# Substitutions in a minibinder against a Paenibacillus HEPN domain-containing protein

The target is a HEPN domain-containing protein from Paenibacillus.

Target sequence: MGKSLQEKIDDYYQLAQYHMKLAQIMRKHNQFKASFFLCHSALISMTRALYIYEHKAEFGSEISLIDLLLLIHTDYNPGLEIAVFVGELNYIVNGEGKELEVIQDEDMKRVILRAKEILSLLYERMRD

Starting binder: SSKLLEKYKIKIEIFIDSKSKKNPKKIEEKAEEYVEILREHLDFPDARIYYKIDGDRIFIYIE

The two are predicted to dock like this:
């Protein structure tokens, strides 16, 4: 892997972790839509890191939903479960979060925990 | 690190609930409160944190 590609992978990994920190801050202040959107941003950042890692090439534009699902969905589990979750987040964010009008703190805690779990699983795919 | 923010700017979208829309001054006070909260919890003292209110959202930018 070229040194500049590895630096971009590391940048997107750090950005994902930073977005997750912000998501927890927003949840603690009862900003559940903001928290949810930040979880989505974290997962997108990590998926970008994984794309560069697996293709040994930088993407030239934004990663489409189709590219994201193809990248994550490699077999039955956990790839399929990850792709379903990310797809659901993407759908809700594209709908401006209208499904989140009644979300409770307990629900948002579950979203954050699941997002953290998925980030860890994606990271494991990038280790030697 | 602050090098990350030089490359990748962060935007936070806070949705304004219907009760808050009735008082624009309260919305600005809330936005300023969130900027303060972020400054307290972030380890990037050199980062620029500011807000813009547009429609039904408070946008907070960290760069």
């Amino acid at each position: 892997m070229g040194k500049s590609l590895q630096e971009k992978i590391d940048d997107y990994y750090q950005l994902a972790q930073y977005h997750m920190k912000l998501a927890q801050i927003m949840r603690k202040h009862n900003q559940f839509k903001a928290s949810f959107f930040l979880c989505h941003s974290a997962l997108i950042s990590m998926t970008r890191a994984l794309y560069i890692y697996e293709h040994k090439a930088e993407f030239g534009s934004e990663i489409s939903l189709i590219d994201l699902l193809l990248l994550i969905h490699t077999d039955y589990n956990p790839g399929l479960e990850i792709a379903v979750f990310v797809g659901e987040l993407n759908y809700i964010v594209n709908g401006e979060g209208k499904e989140l009008e009644v979300i409770q703190d307990e629900d948002m805690k579950r979203v954050i925990l699941r997002a953290k779990e998925i980030l860890s699983l994606l990271y494991e795919r990038m280790r030697d | 690190s602050s090098k990350l923010l030089e490359k990748y700017k962060i935007k936070i979208e806070i949705f304004i609930d219907s009760k808050s829309k009735k008082n624009p001054k309260k919305i600005e006070e809330k936005a300023e409160e969130y900027v303060e909260i972020l400054r307290e919890h972030l380890d990037f003292p050199d980062a620029r944190i500011y807000y813009k209110i547009d429609g039904d959202r408070i946008f907070i930018y960290i760069e």

All structures and binding effects here are computed, and only experiments could confirm them.

## Ile14→Tyr

What does Ile14→Tyr do in the starting binder's first strand?

Result: Predicted affinity decreases sharply. Ile14 rests against target Gln31, whereas the mutant has no reliable bound model. The larger ring may not fit here. The starting binder remains the best design so far.

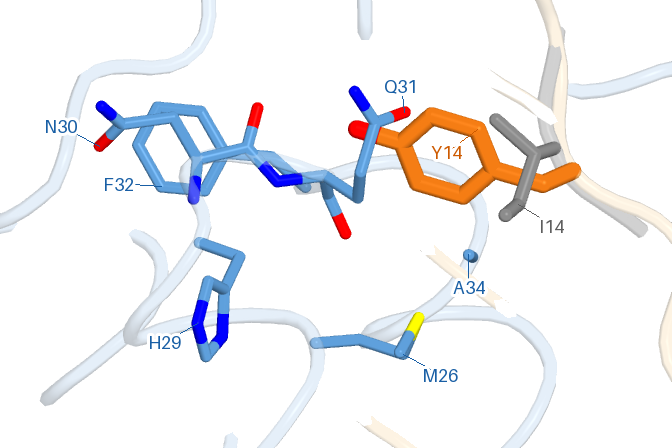
Ile14→Tyr is overlaid on the earlier pose, with the old side chain gray, the new one orange and target residues, including Met26 and Gln31, blue. Dashes in these pictures mark polar contacts in a single prediction; the description keeps to bonds found in a majority of the models.

## Ile10→Asn

How does Ile10→Asn fare on the same strand?

Result: The mutant comes out far behind in the prediction. Ile10 nestles against target Tyr18, His19 and Leu22, and with asparagine the binder cannot be placed confidently. A polar amide probably suits this largely hydrophobic patch poorly.

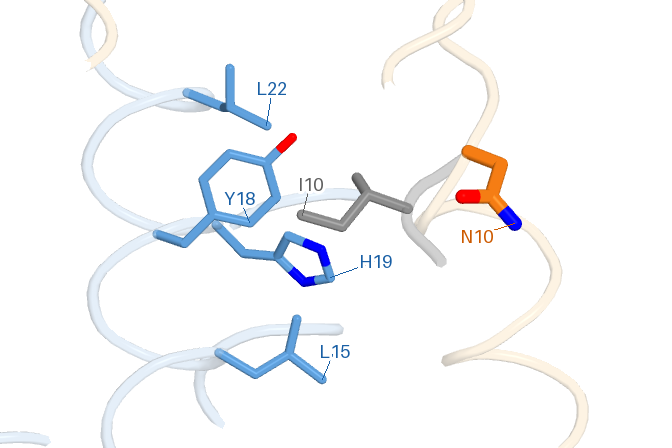
Ile10→Asn is shown with target Leu15, Tyr18, His19 and Leu22.

## Leu4→Lys and Phe15→Arg

What happens when Leu4→Lys and Phe15→Arg add two positive charges?

Result: The pair is computed to be strongly unfavorable. Leu4, in the binder's first helix, has no stable contact beforehand, while loop residue Phe15 lies against target Lys33. Arginine might repel that lysine, but the mutant's placement is uncertain and neither substitution is tested alone.

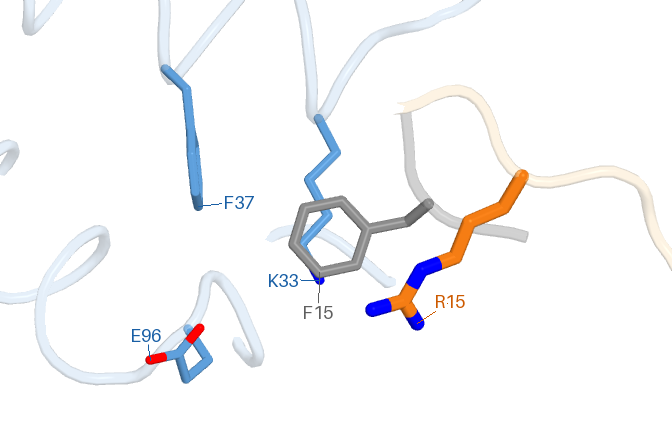
Phe15→Arg appears with target Lys33, Phe37 and Glu96.

## Ile62→Val

Does Ile62→Val, in the third strand, change the prediction?

Result: This mutant is much less likely to bind, by the model. Ile62 only grazes target Tyr18 and Leu22, yet valine leaves no dependable complex. Such light contacts do not explain so large an effect.

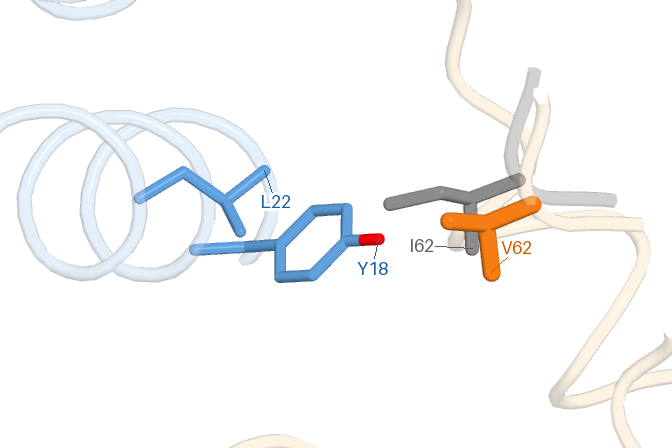
Ile62→Val is drawn beside target Tyr18 and Leu22.

## Ile37→Asn and His41→Ile

How does the second helix respond to Ile37→Asn with His41→Ile?

Result: Together they are expected to reduce affinity greatly. Originally, Ile37 touches target His29, while His41 meets target Ile25 and makes a backbone hydrogen bond to target Lys21. The mutant has no convincing docked arrangement, and either substitution could be responsible.

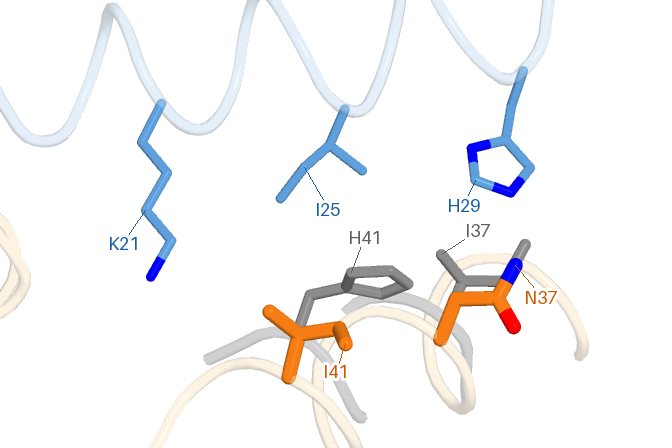
Ile37→Asn and His41→Ile are overlaid on the earlier pose near target Lys21, Ile25 and His29.

## Tyr8→Ser

What follows from Tyr8→Ser in the loop after the first helix?

Result: Predicted affinity decreases steeply. Tyr8 leans on target Leu15, which serine hardly reaches, and binder Lys7 loses its salt bridge to target Asp11. A large ring may help seat this end of the binder.

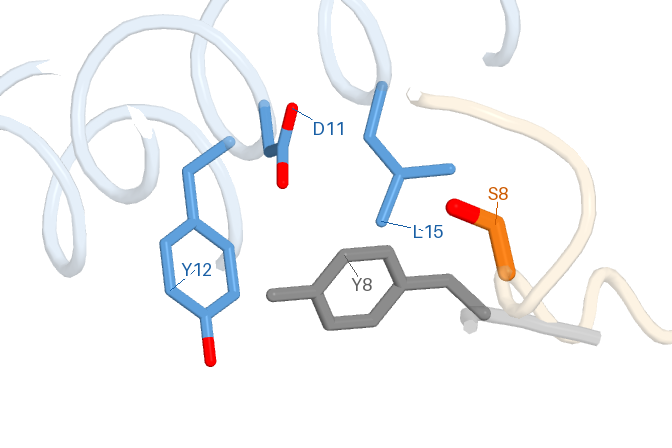
Tyr8→Ser is shown with target Asp11, Tyr12 and Leu15.

## Leu5→Arg and Phe15→His

Where does a mutant carrying Leu5→Arg and Phe15→His stand?

Result: It falls far behind in the prediction. Position 5, in the first helix, has no lasting contact before or after, and His15 still touches target Lys33. However, binder Lys7 loses its bridge to target Asp11, and binder Glu13 now sits near target Glu96, suggesting repulsion.

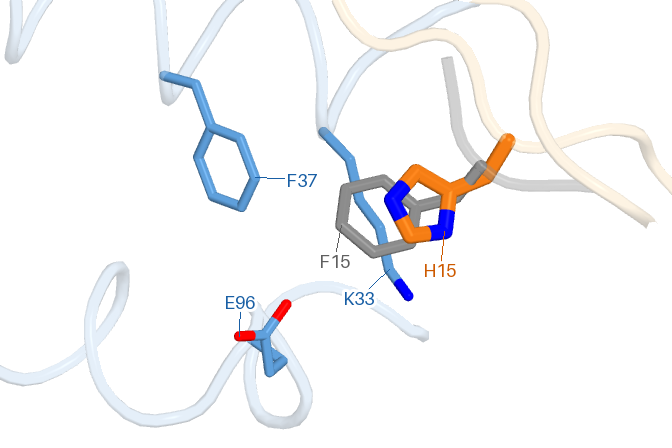
Phe15→His appears with target Lys33, Phe37 and Glu96.

## Leu4→Tyr

What is the effect of Leu4→Tyr alone?

Result: The substitution is computed to be unfavorable. Tyrosine gains contacts with target Asp11 and Gln14, and binder Glu13 meets target Phe37. Binder Lys7 loses its salt bridge to target Asp11, which may outweigh the added packing.

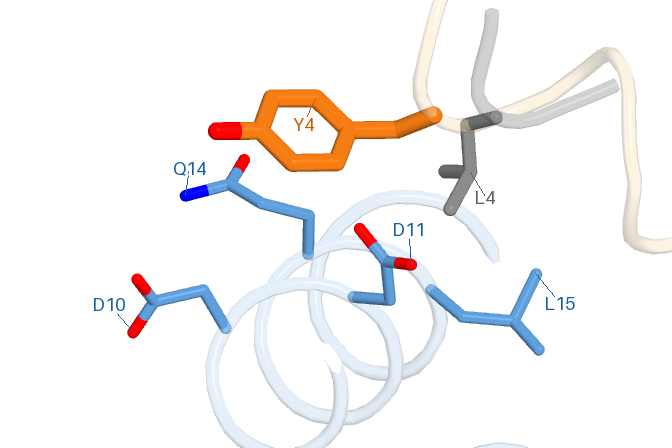
Leu4→Tyr is drawn with target Asp11, Gln14 and Leu15.

## Glu6→Ser

Does removing a charge from the first helix with Glu6→Ser matter?

Result: Predicted affinity increases, making this the best design so far. Neither side chain consistently touches the target, so contacts do not explain the gain. Ser6 is carried forward.

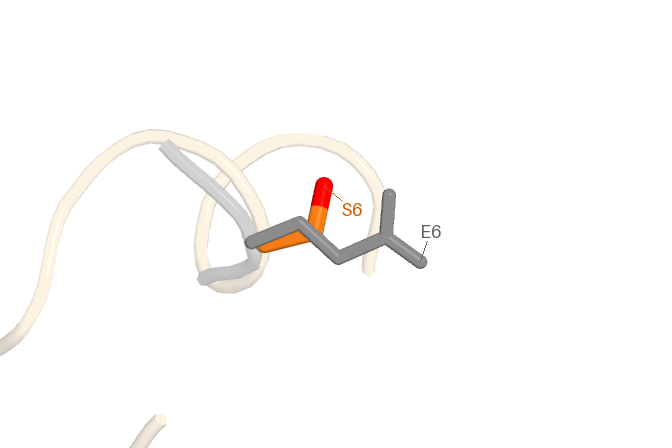
Glu6→Ser is shown with no target residue close enough to draw.

## Leu38→Ile

With Ser6 in place, what does Leu38→Ile do in the second helix?

Result: Predicted affinity stays about the same, and Leu38 is retained. Leucine brushes target Leu22, Ile25 and Met26, whereas isoleucine settles on Leu22. Shifts elsewhere may cancel out: binder Leu4 replaces Ile10 against target Tyr18, binder Tyr34 gains target His29, and binder Lys7 loses its salt bridge.

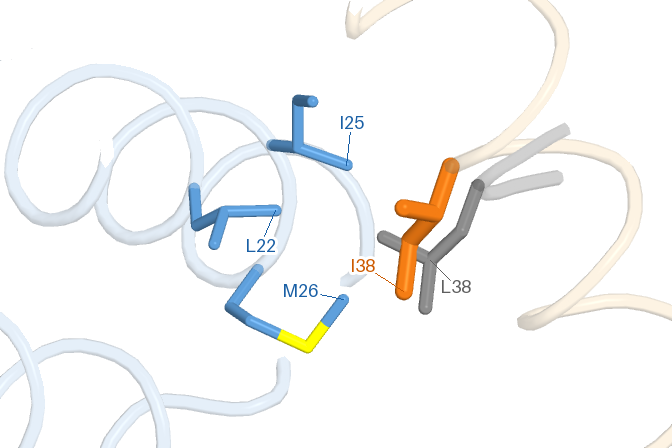
Leu38→Ile appears beside target Leu22, Ile25 and Met26.

## Ile14→Gln and Ile37→Ser

How do the polar substitutions Ile14→Gln and Ile37→Ser fare together?

Result: By the model, binding becomes much less likely. In the best design so far, Ile14 contacts target Met26 and Gln31, and Ile37 contacts target His29. The mutant cannot be positioned reliably, perhaps because one or both sites need nonpolar packing.

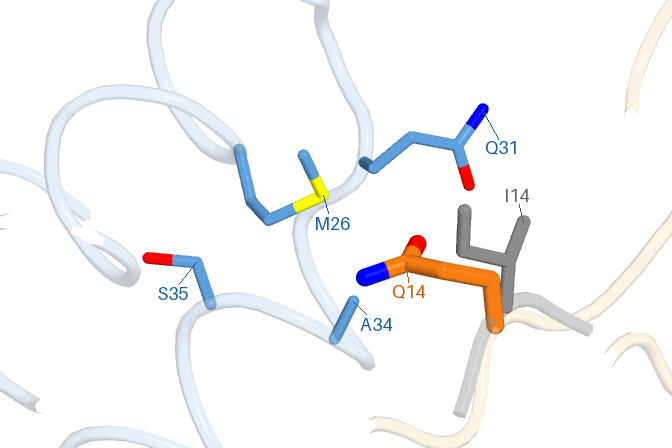
Ile14→Gln is overlaid on the earlier pose near target Met26, Gln31 and Ala34.

## Glu13→Ile

What does Glu13→Ile do in the first strand?

Result: It is expected to reduce affinity substantially. Glu13 lies against target Phe37, which isoleucine only skims. Binder Phe15 gains contact with target Glu96, but neighboring Ile14 loses target Met26 and Gln31, suggesting that the strand sits differently.

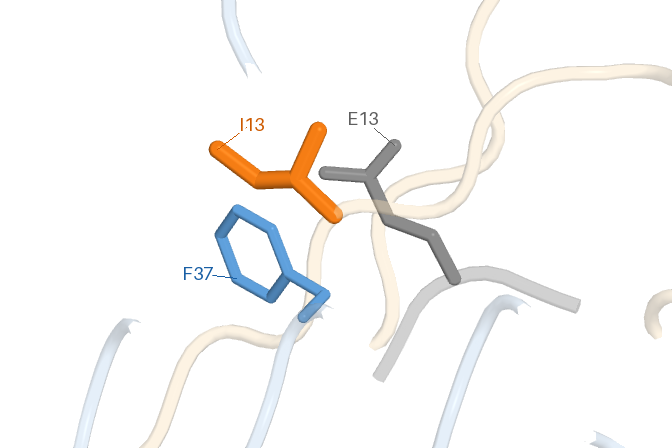
Glu13→Ile is shown beside target Phe37.

## Lys7→Tyr and Phe15→Lys

How does pairing Lys7→Tyr with Phe15→Lys turn out?

Result: The mutant comes out far behind in the prediction. It gives up the side chains that form a salt bridge with target Asp11 and rest on target Lys33 and Phe37, respectively. No trustworthy complex emerges, and the two effects cannot be separated.

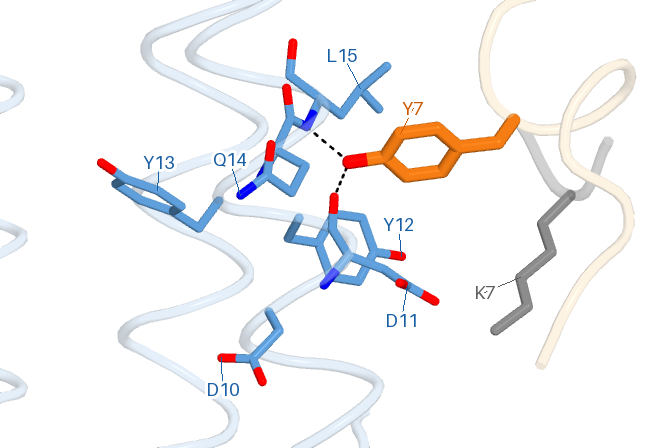
Lys7→Tyr appears with target residues including Asp11, Gln14 and Leu15.

## Leu4→Asn

What happens with the small amide of Leu4→Asn?

Result: Predicted affinity decreases markedly. In the best design so far, Leu4 sits against target Asp11, Gln14 and Leu15. Asparagine keeps none of these contacts, which may contribute to the drop, although binder Tyr34 gains target His29.

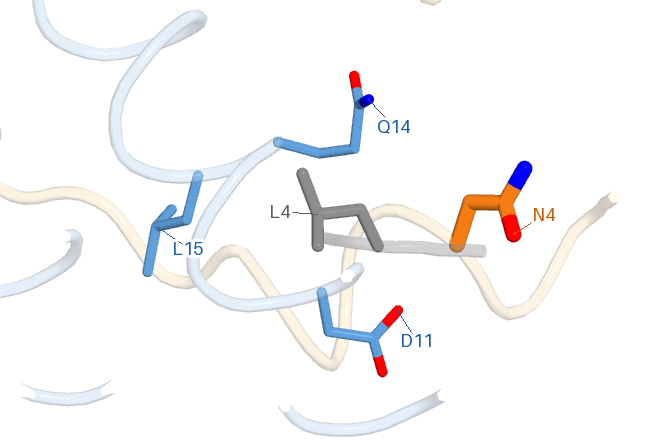
Leu4→Asn is drawn with target Asp11, Gln14 and Leu15.

## His41→Glu

How does His41→Glu fare in the second helix?

Result: The mutant comes out ahead in the prediction. Glutamate keeps the contact with target Ile25 and trades a backbone hydrogen bond to target Lys21 for a salt bridge with Lys28 and a hydrogen bond to His29. This pairing probably outweighs binder Ile10 and Leu42 losing target Tyr18. Glu41 joins Ser6 in the best design so far.

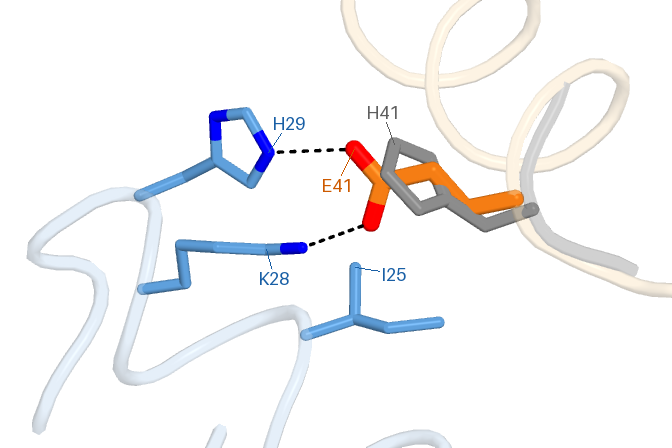
His41→Glu is shown with target Ile25, Lys28 and His29.

## Leu4→His and Tyr8→Trp

What do Leu4→His and Tyr8→Trp do together?

Result: The pair is computed to be roughly neutral and is not kept. His4 loses leucine's contacts with target Asp11, Gln14 and Tyr18, while Trp8 preserves tyrosine's with target Asp11, Tyr12 and Leu15. New hydrogen bonds to target Gln31 and His29 may offset the losses, which include binder Arg57's salt bridge to target Glu96.

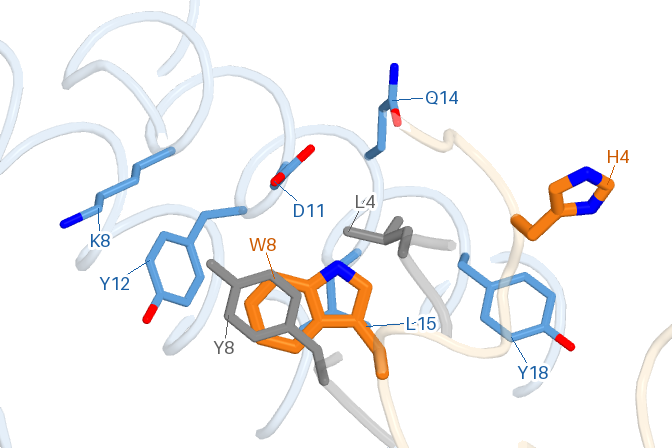
Leu4→His and Tyr8→Trp appear with target Asp11, Tyr12, Gln14, Leu15 and Tyr18.

## Ile12→Trp and Leu38→Phe

What comes of adding aromatic rings through Ile12→Trp and Leu38→Phe?

Result: Predicted affinity decreases greatly. Ile12, on the first strand, fits against target Leu22, Met26 and Leu38, while the binder's own Leu38 lightly touches target Leu22, Ile25 and Met26. The mutant lacks a reliable bound model, possibly because the rings crowd this shared patch.

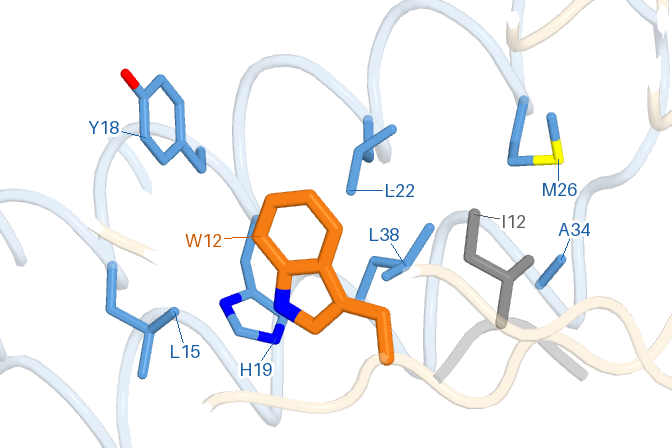
Ile12→Trp is overlaid on the earlier pose near target Leu22, Met26 and Leu38.

## Phe15→Glu and Phe44→Asp

What happens when Phe15→Glu and Phe44→Asp make two loop positions acidic?

Result: The pair is expected to enhance affinity, and both are kept. Glu15 loses target Phe37, stays against Lys33 and adds a backbone hydrogen bond to Gln31. Asp44 hydrogen-bonds to target Tyr18 in place of ring packing, and binder Ile10 regains that tyrosine as Leu4 leaves it. Negative charge may suit the area around target Lys33, but neither substitution can be credited alone.

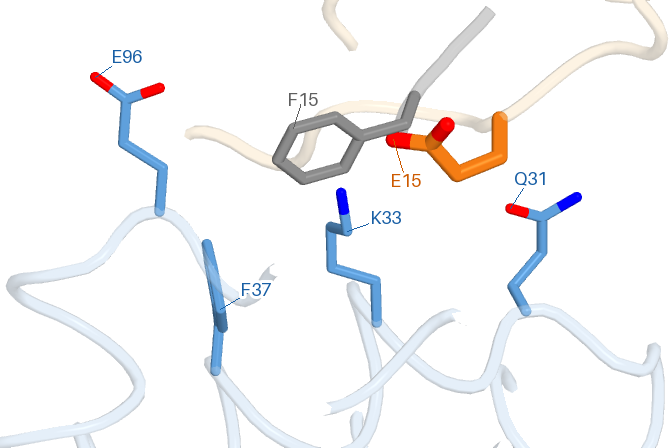
Phe15→Glu is drawn with target Gln31, Lys33, Phe37 and Glu96.

## Glu6→Ser, Phe15→Glu, His41→Glu and Phe44→Asp combined

The best design overall carries these four substitutions. It comes out far ahead of the start in the prediction, with a confidently modelled interface.

Final binder: SSKLLSKYKIKIEIEIDSKSKKNPKKIEEKAEEYVEILREELDDPDARIYYKIDGDRIFIYIE

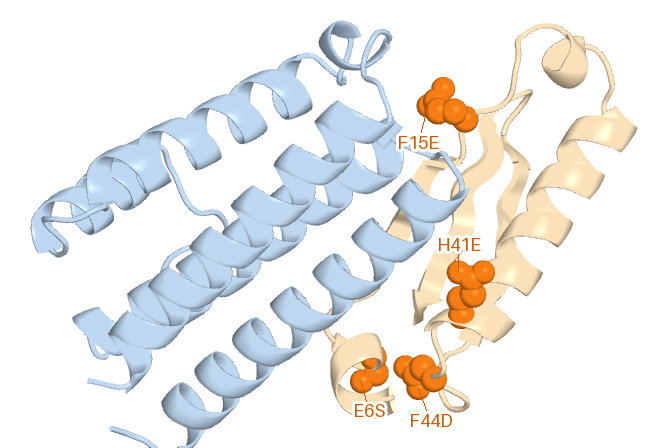
The final complex shows the target in pale blue, the binder in pale orange and the substituted side chains as orange spheres.

## What the predictions favor against this target

The predictions favor a center of medium-sized hydrophobic side chains. Binder Ile10, Ile12, Leu38, Leu42 and Ile62 cover the target surface around Tyr18, Leu22, Ile25 and Met26, with isoleucine also tolerated at binder position 38. Binder Ile14, Tyr34 and Ile37 extend the interface to target His29 and Gln31. Near target Leu15, binder position 8 appears to need an aromatic ring, and leucine at position 4 fares better than tyrosine or asparagine.

At the edges, the model favors binder Glu41 facing target Lys28 and His29, and Glu15 with Asp44 near target Lys33 and Tyr18. It also prefers binder Ser6, for no evident contact reason.

The predictions argue against making binder position 10 polar, shrinking 8 or 62, placing tyrosine at 14 or replacing Glu13 with isoleucine. Positive charge at 15, polar residues at 14 and 37, and bulky rings at 12 and 38 also look unfavorable, though that evidence comes only from paired substitutions.